Designing a minibinder against a Myroides Ig-like domain

An isoleucine on one of the target's strands lies at the heart of this site, between the starting binder's first helix and fourth strand. The target is a bacterial Ig-like domain-containing protein from Myroides, possibly just one domain of it, and the binder has 85 residues.

Target sequence: MKKYILVSALAFGGVLLTSCQSKESKAEQVEEKVETSNSEMTSKELADQVEFKAVKEVYAEAPDMLKVKMKNNSTYTLNMGTDYSIAVLKNEEWTDFDMTGTAFTLMLQIVPVDEEVSFEMSLFKDIFTYDKGTYRFTKTINGGEHSFQKSVEFTIE

Starting binder: MSLLEKFIEAGKEIFPDYEVIDSIEAEYKDRKYAIVLLEKDENDLVFLFAEARPDGSLIGVAVQGGKLSEEELKEVKKELAEFLQ

A model of the two together, with the target as the first chain:
């Protein structure tokens, strides 16, 4: 079940939509170098145009999944893998979890311009134990040619 | 812009070397879906899938078929067929 999933079976009713594998070639590619000033925005400036927050930040017990929202106030469609890192705050320093043994589905998450997308991130409670404390989940996000990180925090009390 | 139109534009932006060769918008159990199929070469496909729920939440993903083995692609198609009926 955890293979992956998902696309296109709406056409499995078989009625159509399909198989129009193309036979056309495409085309005309393009001019390649078009580096305008817009592409010169820094990754930090782009990161500031993206909101990433947990729906709930305080828990009495570790949830199975952390529900989050990402809002794209930038001019680029955002994309990211499903992978993330987890850290816990110990002695005023973040200690990263060893993510060996975790698995992530092979797909891209997409956030179009001006949209807010919701998704969930597993705590991998079958691998990790969560005591009371503060935790941080961090994703790497792409937009245009930029890459940046955003994090959400939550607390188990 | 409709959910489908937004994801067609997003797909073109993320996968500029691909062409949109099919798309569909549908409703199922009070949720709205958009699916976009993009193709670069005969075996290099990308599937975009979007789900908008009544509470306003949105999910959007892309799956690159070209990074899947033939067996994995067969399983993805089978599971998708079962998902929608």
């Amino acid at each position: 079940m955890k293979k992956y999933i998902l696309v296109s079976a709406l056409a499995f009713g078989g009625v159509l939509l399909t198989s129009c594998q193309s036979k056309e070639s495409k085309a005309e590619q393009v001019e390649e170098k078009v580096e305008t000033s817009n592409s010169e925005m820094t990754s930090k400036e782009l990161a500031d145009q993206v909101e990433f927050k947990a729906v709930k930040e305080v828990y009495a017990e570790a949830p199975d999944m952390l529900k989050v929202k990402m809002k794209n106030n930038s001019t680029y469609t955002l994309n990211m893998g499903t992978d993330y890192s987890i850290a816990v705050l110990k002695n005023e320093e973040w200690t990263d979890f060893d993510m060996t043994g975790t698995a992530f589905t092979l797909m891209l998450q997409i956030v179009p311009v001006d949209e807010e997308v919701s998704f969930e991130m597993s705590l991998f409670k079958d691998i990790f134990t969560y005591d009371k404390g503060t935790y941080r989940f961090t994703k790497t996000i792409n937009g245009g040619e930029h890459s940046f990180q955003k994090s959400v925090e939550f607390t188990i009390e | 812009m409709s959910l489908l139109e937004k994801f067609i534009e997003a797909g073109k932006e993320i996968f500029p070397d691909y062409e949109v060769i099919d798309s569909i918008e549908a409703e199922y159990k009070d949720r709205k879906y958009a699916i976009v199929l993009l193709e670069k070469d005969e075996n290099d496909l990308v599937f975009l899938f979007a789900e908008a729920r009544p509470d306003g939440s949105l999910i959007g993903v892309a799956v690159q078929g070209g990074k899947l083995s033939e067996e994995e692609l067969k399983e993805v198609k089978k599971e998708l067929a079962e998902f929608l009926q």

All structures and outcomes here are computed predictions, and real binding may differ. That isoleucine is the target's Ile110, and its strand pairs with the binder's strand 4. Every mutation is in the binder, and each trial is compared with the parent sequence, the best design so far.

1. Problem: What is the predicted binding consequence of p.Lys40Glu, p.Ser57Ala and p.Ala62Glu together? Solution: Decline, and a large one. In the parent sequence, Lys40 on strand 2 has no stable contact, while on strand 4 Ser57 grazes target Ser118, and Ala62 rests against target Ile110 and forms a backbone hydrogen bond with target Leu108. The variant cannot be placed reliably. A charge at 62 may suit these oily neighbours poorly, but no mutation is isolated. The parent sequence stays.

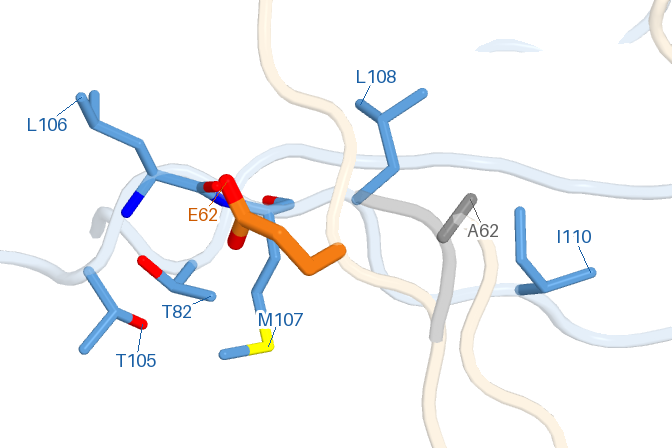
The p.Ala62Glu variant overlaid on the earlier pose near target Met107, Leu108 and Ile110, with the old side chain gray, the new one orange and target residues blue. These views use one predicted model apiece and draw its polar contacts as dashes; the description keeps to bonds found in a majority of the models.

2. Problem: Would p.Gly60Trp hurt the binder's grip on the target? Solution: Yes, it is predicted to weaken binding. Gly60 on strand 4 makes a backbone hydrogen bond with target Ile110, whereas the tryptophan variant finds no dependable placement. The bulky ring probably has no room where the strands meet. Glycine stays.

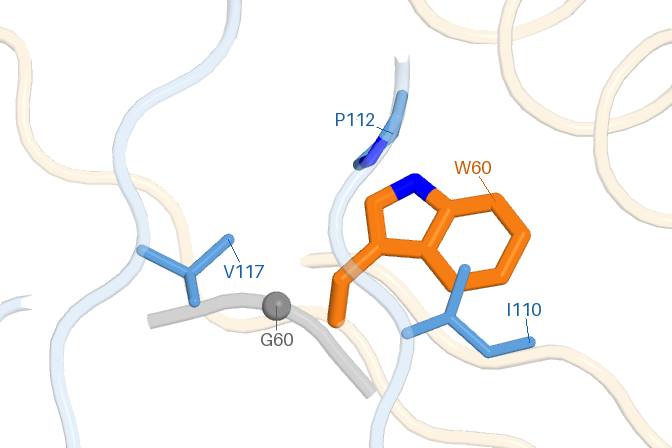
The p.Gly60Trp mutation beside target Ile110, Pro112 and Val117.

3. Problem: Weaker or stronger: the binder with p.Leu48Ile? Solution: Stronger, by prediction. Leu48 on strand 3 has no lasting contact, but Ile48 meets target Ile110 as the binder moves. Isoleucine branches close to the backbone, which suits strands and may aim its hydrocarbon better at the target. The mutation enters the parent sequence.

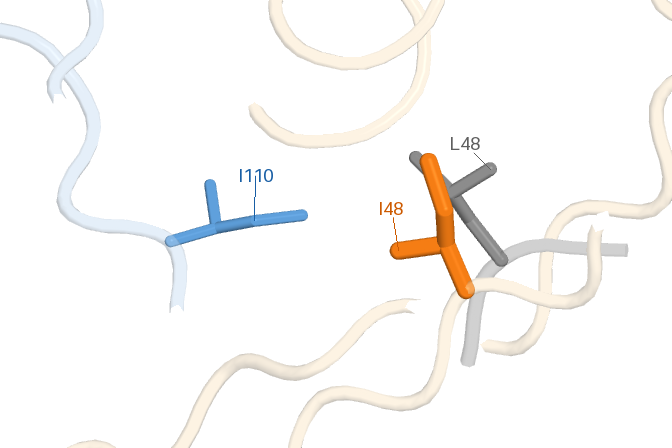
The p.Leu48Ile mutation near target Ile110, with the old binder overlaid on the new pose.

4. Problem: What verdict describes the predicted effect of p.Phe47Gln, p.Phe49Leu and p.Leu58Ile on binding? Solution: Decline, by a wide margin. On strand 3, Phe47 lies against target Leu6 and Leu10, and Phe49 brushes the latter. Neither replacement keeps its contacts, and the binder docks differently. Ile58 on strand 4 preserves the contacts with target Glu115, Val117 and Ser118. Lost aromatic cover for the target's helix is a plausible cause, though not isolated. None is kept.

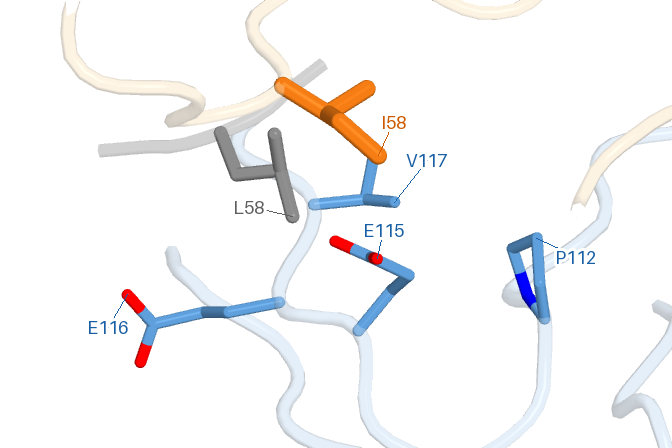
The p.Leu58Ile mutation beside target Pro112, Glu115, Glu116 and Val117.

5. Problem: Would p.Phe7Tyr, p.Glu9Asn and p.Gly65Leu together loosen the binder's hold? Solution: No, they are expected to improve it. On helix 1, Tyr7 touches target Ile110 and Pro112 as phenylalanine does, and position 9 has no stable contact either way. On strand 4, Leu65 reaches target Ile5, which glycine does not, and the binder repositions. The added hydrophobic contact may help, but the credit cannot be divided. All three are carried forward.

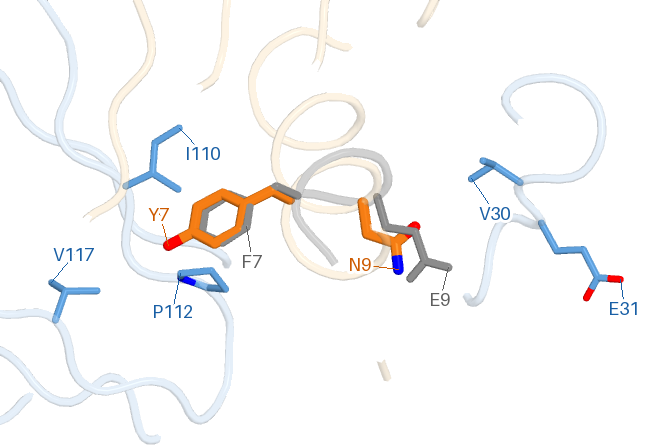
The p.Phe7Tyr and p.Glu9Asn mutations with target Val30, Glu31, Ile110, Pro112 and Val117, the old binder overlaid on the new pose.

6. Problem: Is the binder with p.Val63Ile weaker or stronger? Solution: Neither, as modelled. Val63 on strand 4 leans on target Ile5, whereas Ile63 only skims target Ala9, Leu17 and Met107. The binder moves, and its Glu79 gains a hydrogen bond to the backbone of target Ile5. Loss and gain may cancel. Valine stays.

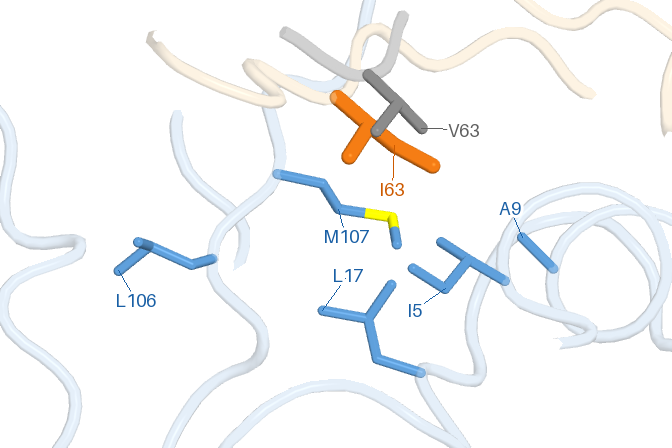
The p.Val63Ile mutation among target Ile5, Ala9, Leu17 and Met107.

7. Problem: What is the expected binding consequence of p.Phe83Ile? Solution: None, or nearly so. Phe83 on helix 2 touches target Leu10, and the smaller isoleucine loses that contact. The binder resettles with its Val63 against target Met107, which perhaps compensates. The mutation is dropped.

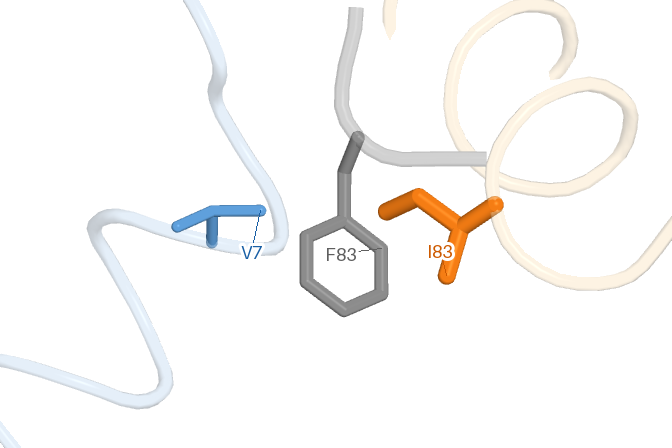
The p.Phe83Ile mutation near target Val7, with the old binder overlaid on the new pose.

8. Problem: Would p.Ser57Glu hurt the binder's grip? Solution: No, predicted binding holds about steady. Where serine only grazes target Ser118, glutamate rests against it and forms a salt bridge with target Lys67. With the binder displaced, its Val63 meets target Met107 and its Glu79 hydrogen bonds to the backbone of target Ile5. These gains leave the flat result unexplained. The parent sequence is unchanged.

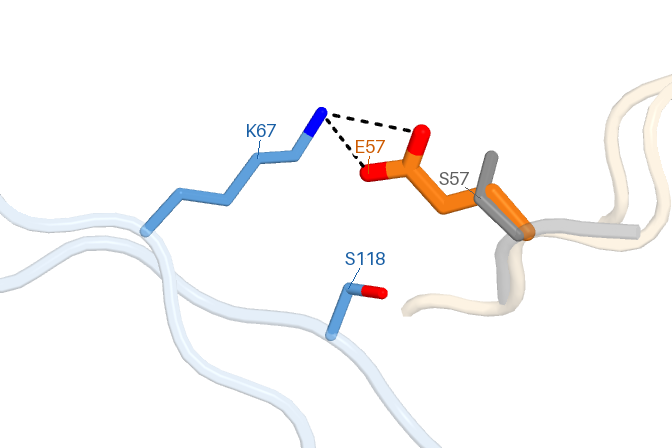
The p.Ser57Glu mutation near target Lys67 and Ser118, with the old binder overlaid on the new pose.

9. Problem: Weaker or stronger: the binder with p.Ile21Lys? Solution: Neither, by prediction. Position 21 on strand 1 makes no lasting target contact with either side chain, although the binder moves. Its distance from the interface probably lets it tolerate a charge. Isoleucine stays.

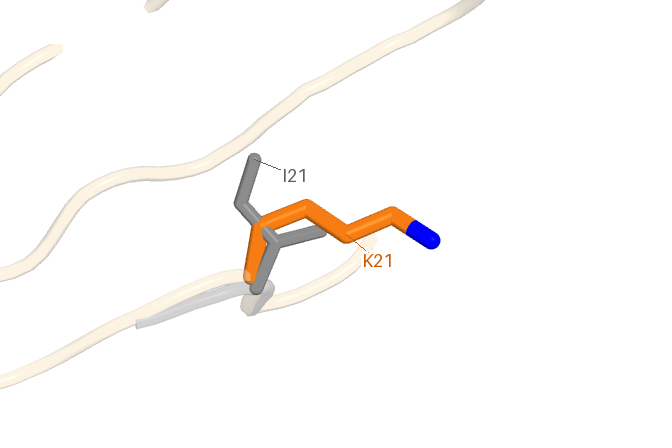
The p.Ile21Lys mutation, with the old binder overlaid on the new pose and no target residue near enough to draw.

10. Problem: What verdict sums up the predicted binding effect of p.Phe49Trp with p.Val63Thr? Solution: None, roughly. Trp49 keeps phenylalanine's contact with target Leu10, while the more polar Thr63 gives up target Ile5 and just brushes target Met107. As the binder adjusts, its Val76 meets target Ile5 and its Glu79 hydrogen bonds to the backbone of target Leu6. This looks like an even exchange, and neither mutation is kept.

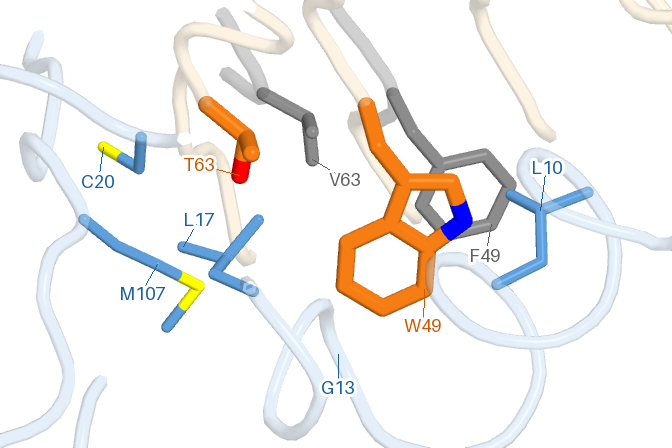
The p.Phe49Trp and p.Val63Thr mutations near target Leu10, Leu17 and Met107, with the old binder overlaid on the new pose.

11. Problem: Would p.Ala10Val loosen the binder's hold? Solution: Yes, modelled binding weakens. Ala10 on helix 1 sits against target Thr77, and valine also reaches target Ile110 and Pro112. However, the binder moves: its Tyr7 and Ile48 leave target Ile110, and its Lys6 no longer lies against target Glu115. The extra bulk seems to wedge neighbours away. Alanine stays.

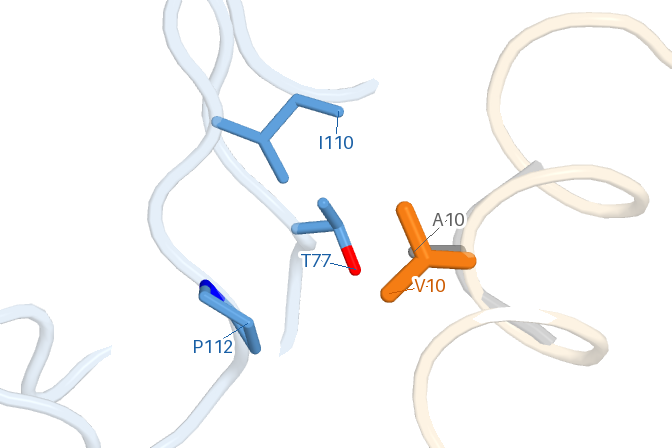
The p.Ala10Val mutation near target Thr77, Ile110 and Pro112, with the old binder overlaid on the new pose.

12. Problem: Is the binder with p.Ala52Arg weaker or stronger? Solution: Stronger, as computed. Ala52 on strand 3 has no stable contact, whereas the long, positive arginine forms a salt bridge with target Glu115. The binder also resettles with its Val63 against target Met107. That contact brings no overall gain in trials 7 and 8, so the charge pair is the likelier cause. Arg52 joins the parent sequence.

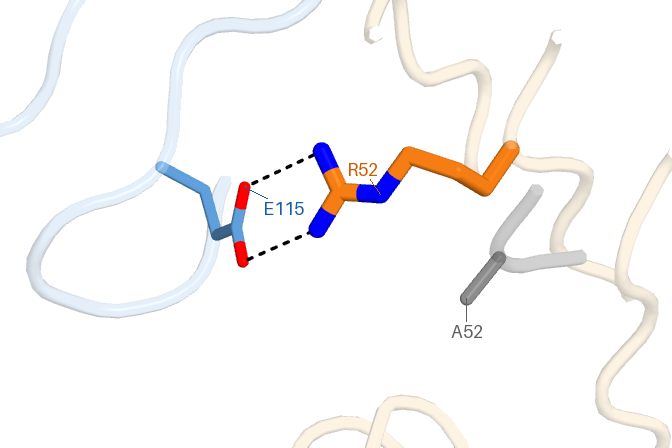
The p.Ala52Arg mutation beside target Glu115.

13. Problem: What is the predicted binding consequence of p.Leu45Ile with p.Ser57Glu? Solution: Improvement. Position 45 on strand 3 has no lasting contact before or after. Glu57 meets target Ser118 more fully than serine does, this time without a salt bridge, and binder Val76 gains contact with target Leu6. Glu57 alone is neutral in trial 8, but on a different parent sequence, so neither mutation can claim the gain. Both are carried forward.

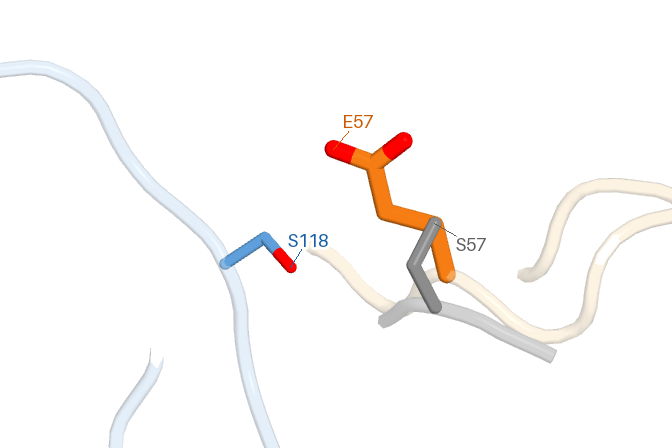
The p.Ser57Glu mutation beside target Ser118.

14. Problem: Would p.Ala62Ser hurt the binder's grip? Solution: No, binding is expected to stay about level. Serine keeps the backbone hydrogen bond with target Leu108 but loses alanine's contact with target Ile110. Together with trial 1, this suggests that small size matters more here than that contact. Alanine stays.

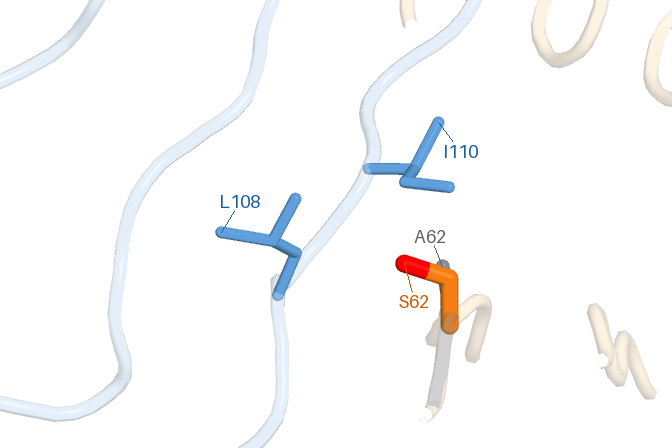
The p.Ala62Ser mutation near target Leu108 and Ile110, with the old binder overlaid on the new pose.

15. Problem: Weaker or stronger: the binder with p.Phe47Met, p.Arg52Glu and p.Val76Arg? Solution: Much weaker, by prediction. Met47 gives up target Leu6 and Leu10 and merely grazes target Ala9. Glu52 loses the salt bridge to target Glu115, whose charge it now shares. On helix 2, Arg76 trades target Leu6 for Phe12. The binder moves, its Val63 leaving target Met107 and its Glu79 losing target Tyr4 and the hydrogen bond to Ile5. Any of the mutations could contribute, and none is kept.

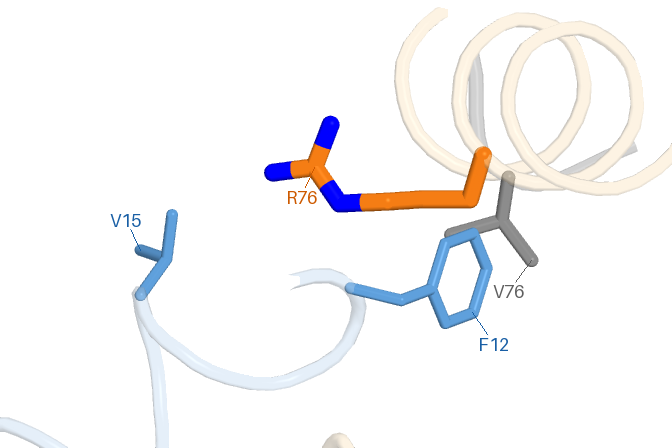
The p.Val76Arg mutation near target Phe12 and Val15, with the old binder overlaid on the new pose.

The best design overall comes from trial 13 and carries p.Phe7Tyr, p.Glu9Asn, p.Leu45Ile, p.Leu48Ile, p.Ala52Arg, p.Ser57Glu and p.Gly65Leu. It is predicted to bind far better than the starting binder, with a confidently modelled interface.

Final binder: MSLLEKYINAGKEIFPDYEVIDSIEAEYKDRKYAIVLLEKDENDIVFIFAERRPDGELIGVAVQLGKLSEEELKEVKKELAEFLQ

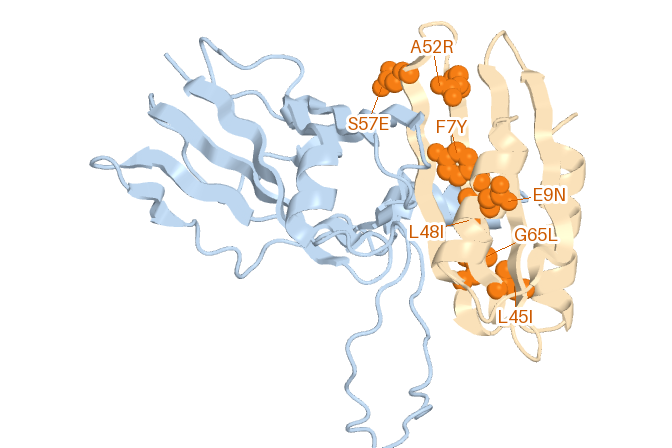
The whole final complex, with the target pale blue, the binder pale orange and side chains that differ from the start as orange spheres.

The predictions favor a binder whose Leu58, Gly60 and Ala62 pair backbone to backbone with target Ser118, Ile110 and Leu108, and whose Tyr7, Ile14 and Ile48 surround target Ile110 with hydrophobic surface. They favor positive side chains at binder positions 6 and 52 facing target Glu115, and binder Glu13 hydrogen bonding to target Thr77. Target Leu6 and Leu10 are covered by aromatics at binder positions 47 and 49, helped by Val76 and Leu80, while binder Glu79 hydrogen bonds to the backbone of that target helix.

The predictions favor keeping binder positions 10 and 60 small, so avoid bulk there. On weaker evidence from combined mutations, also avoid replacing Phe47, putting a negative charge at 52 or 62, or placing arginine at 76.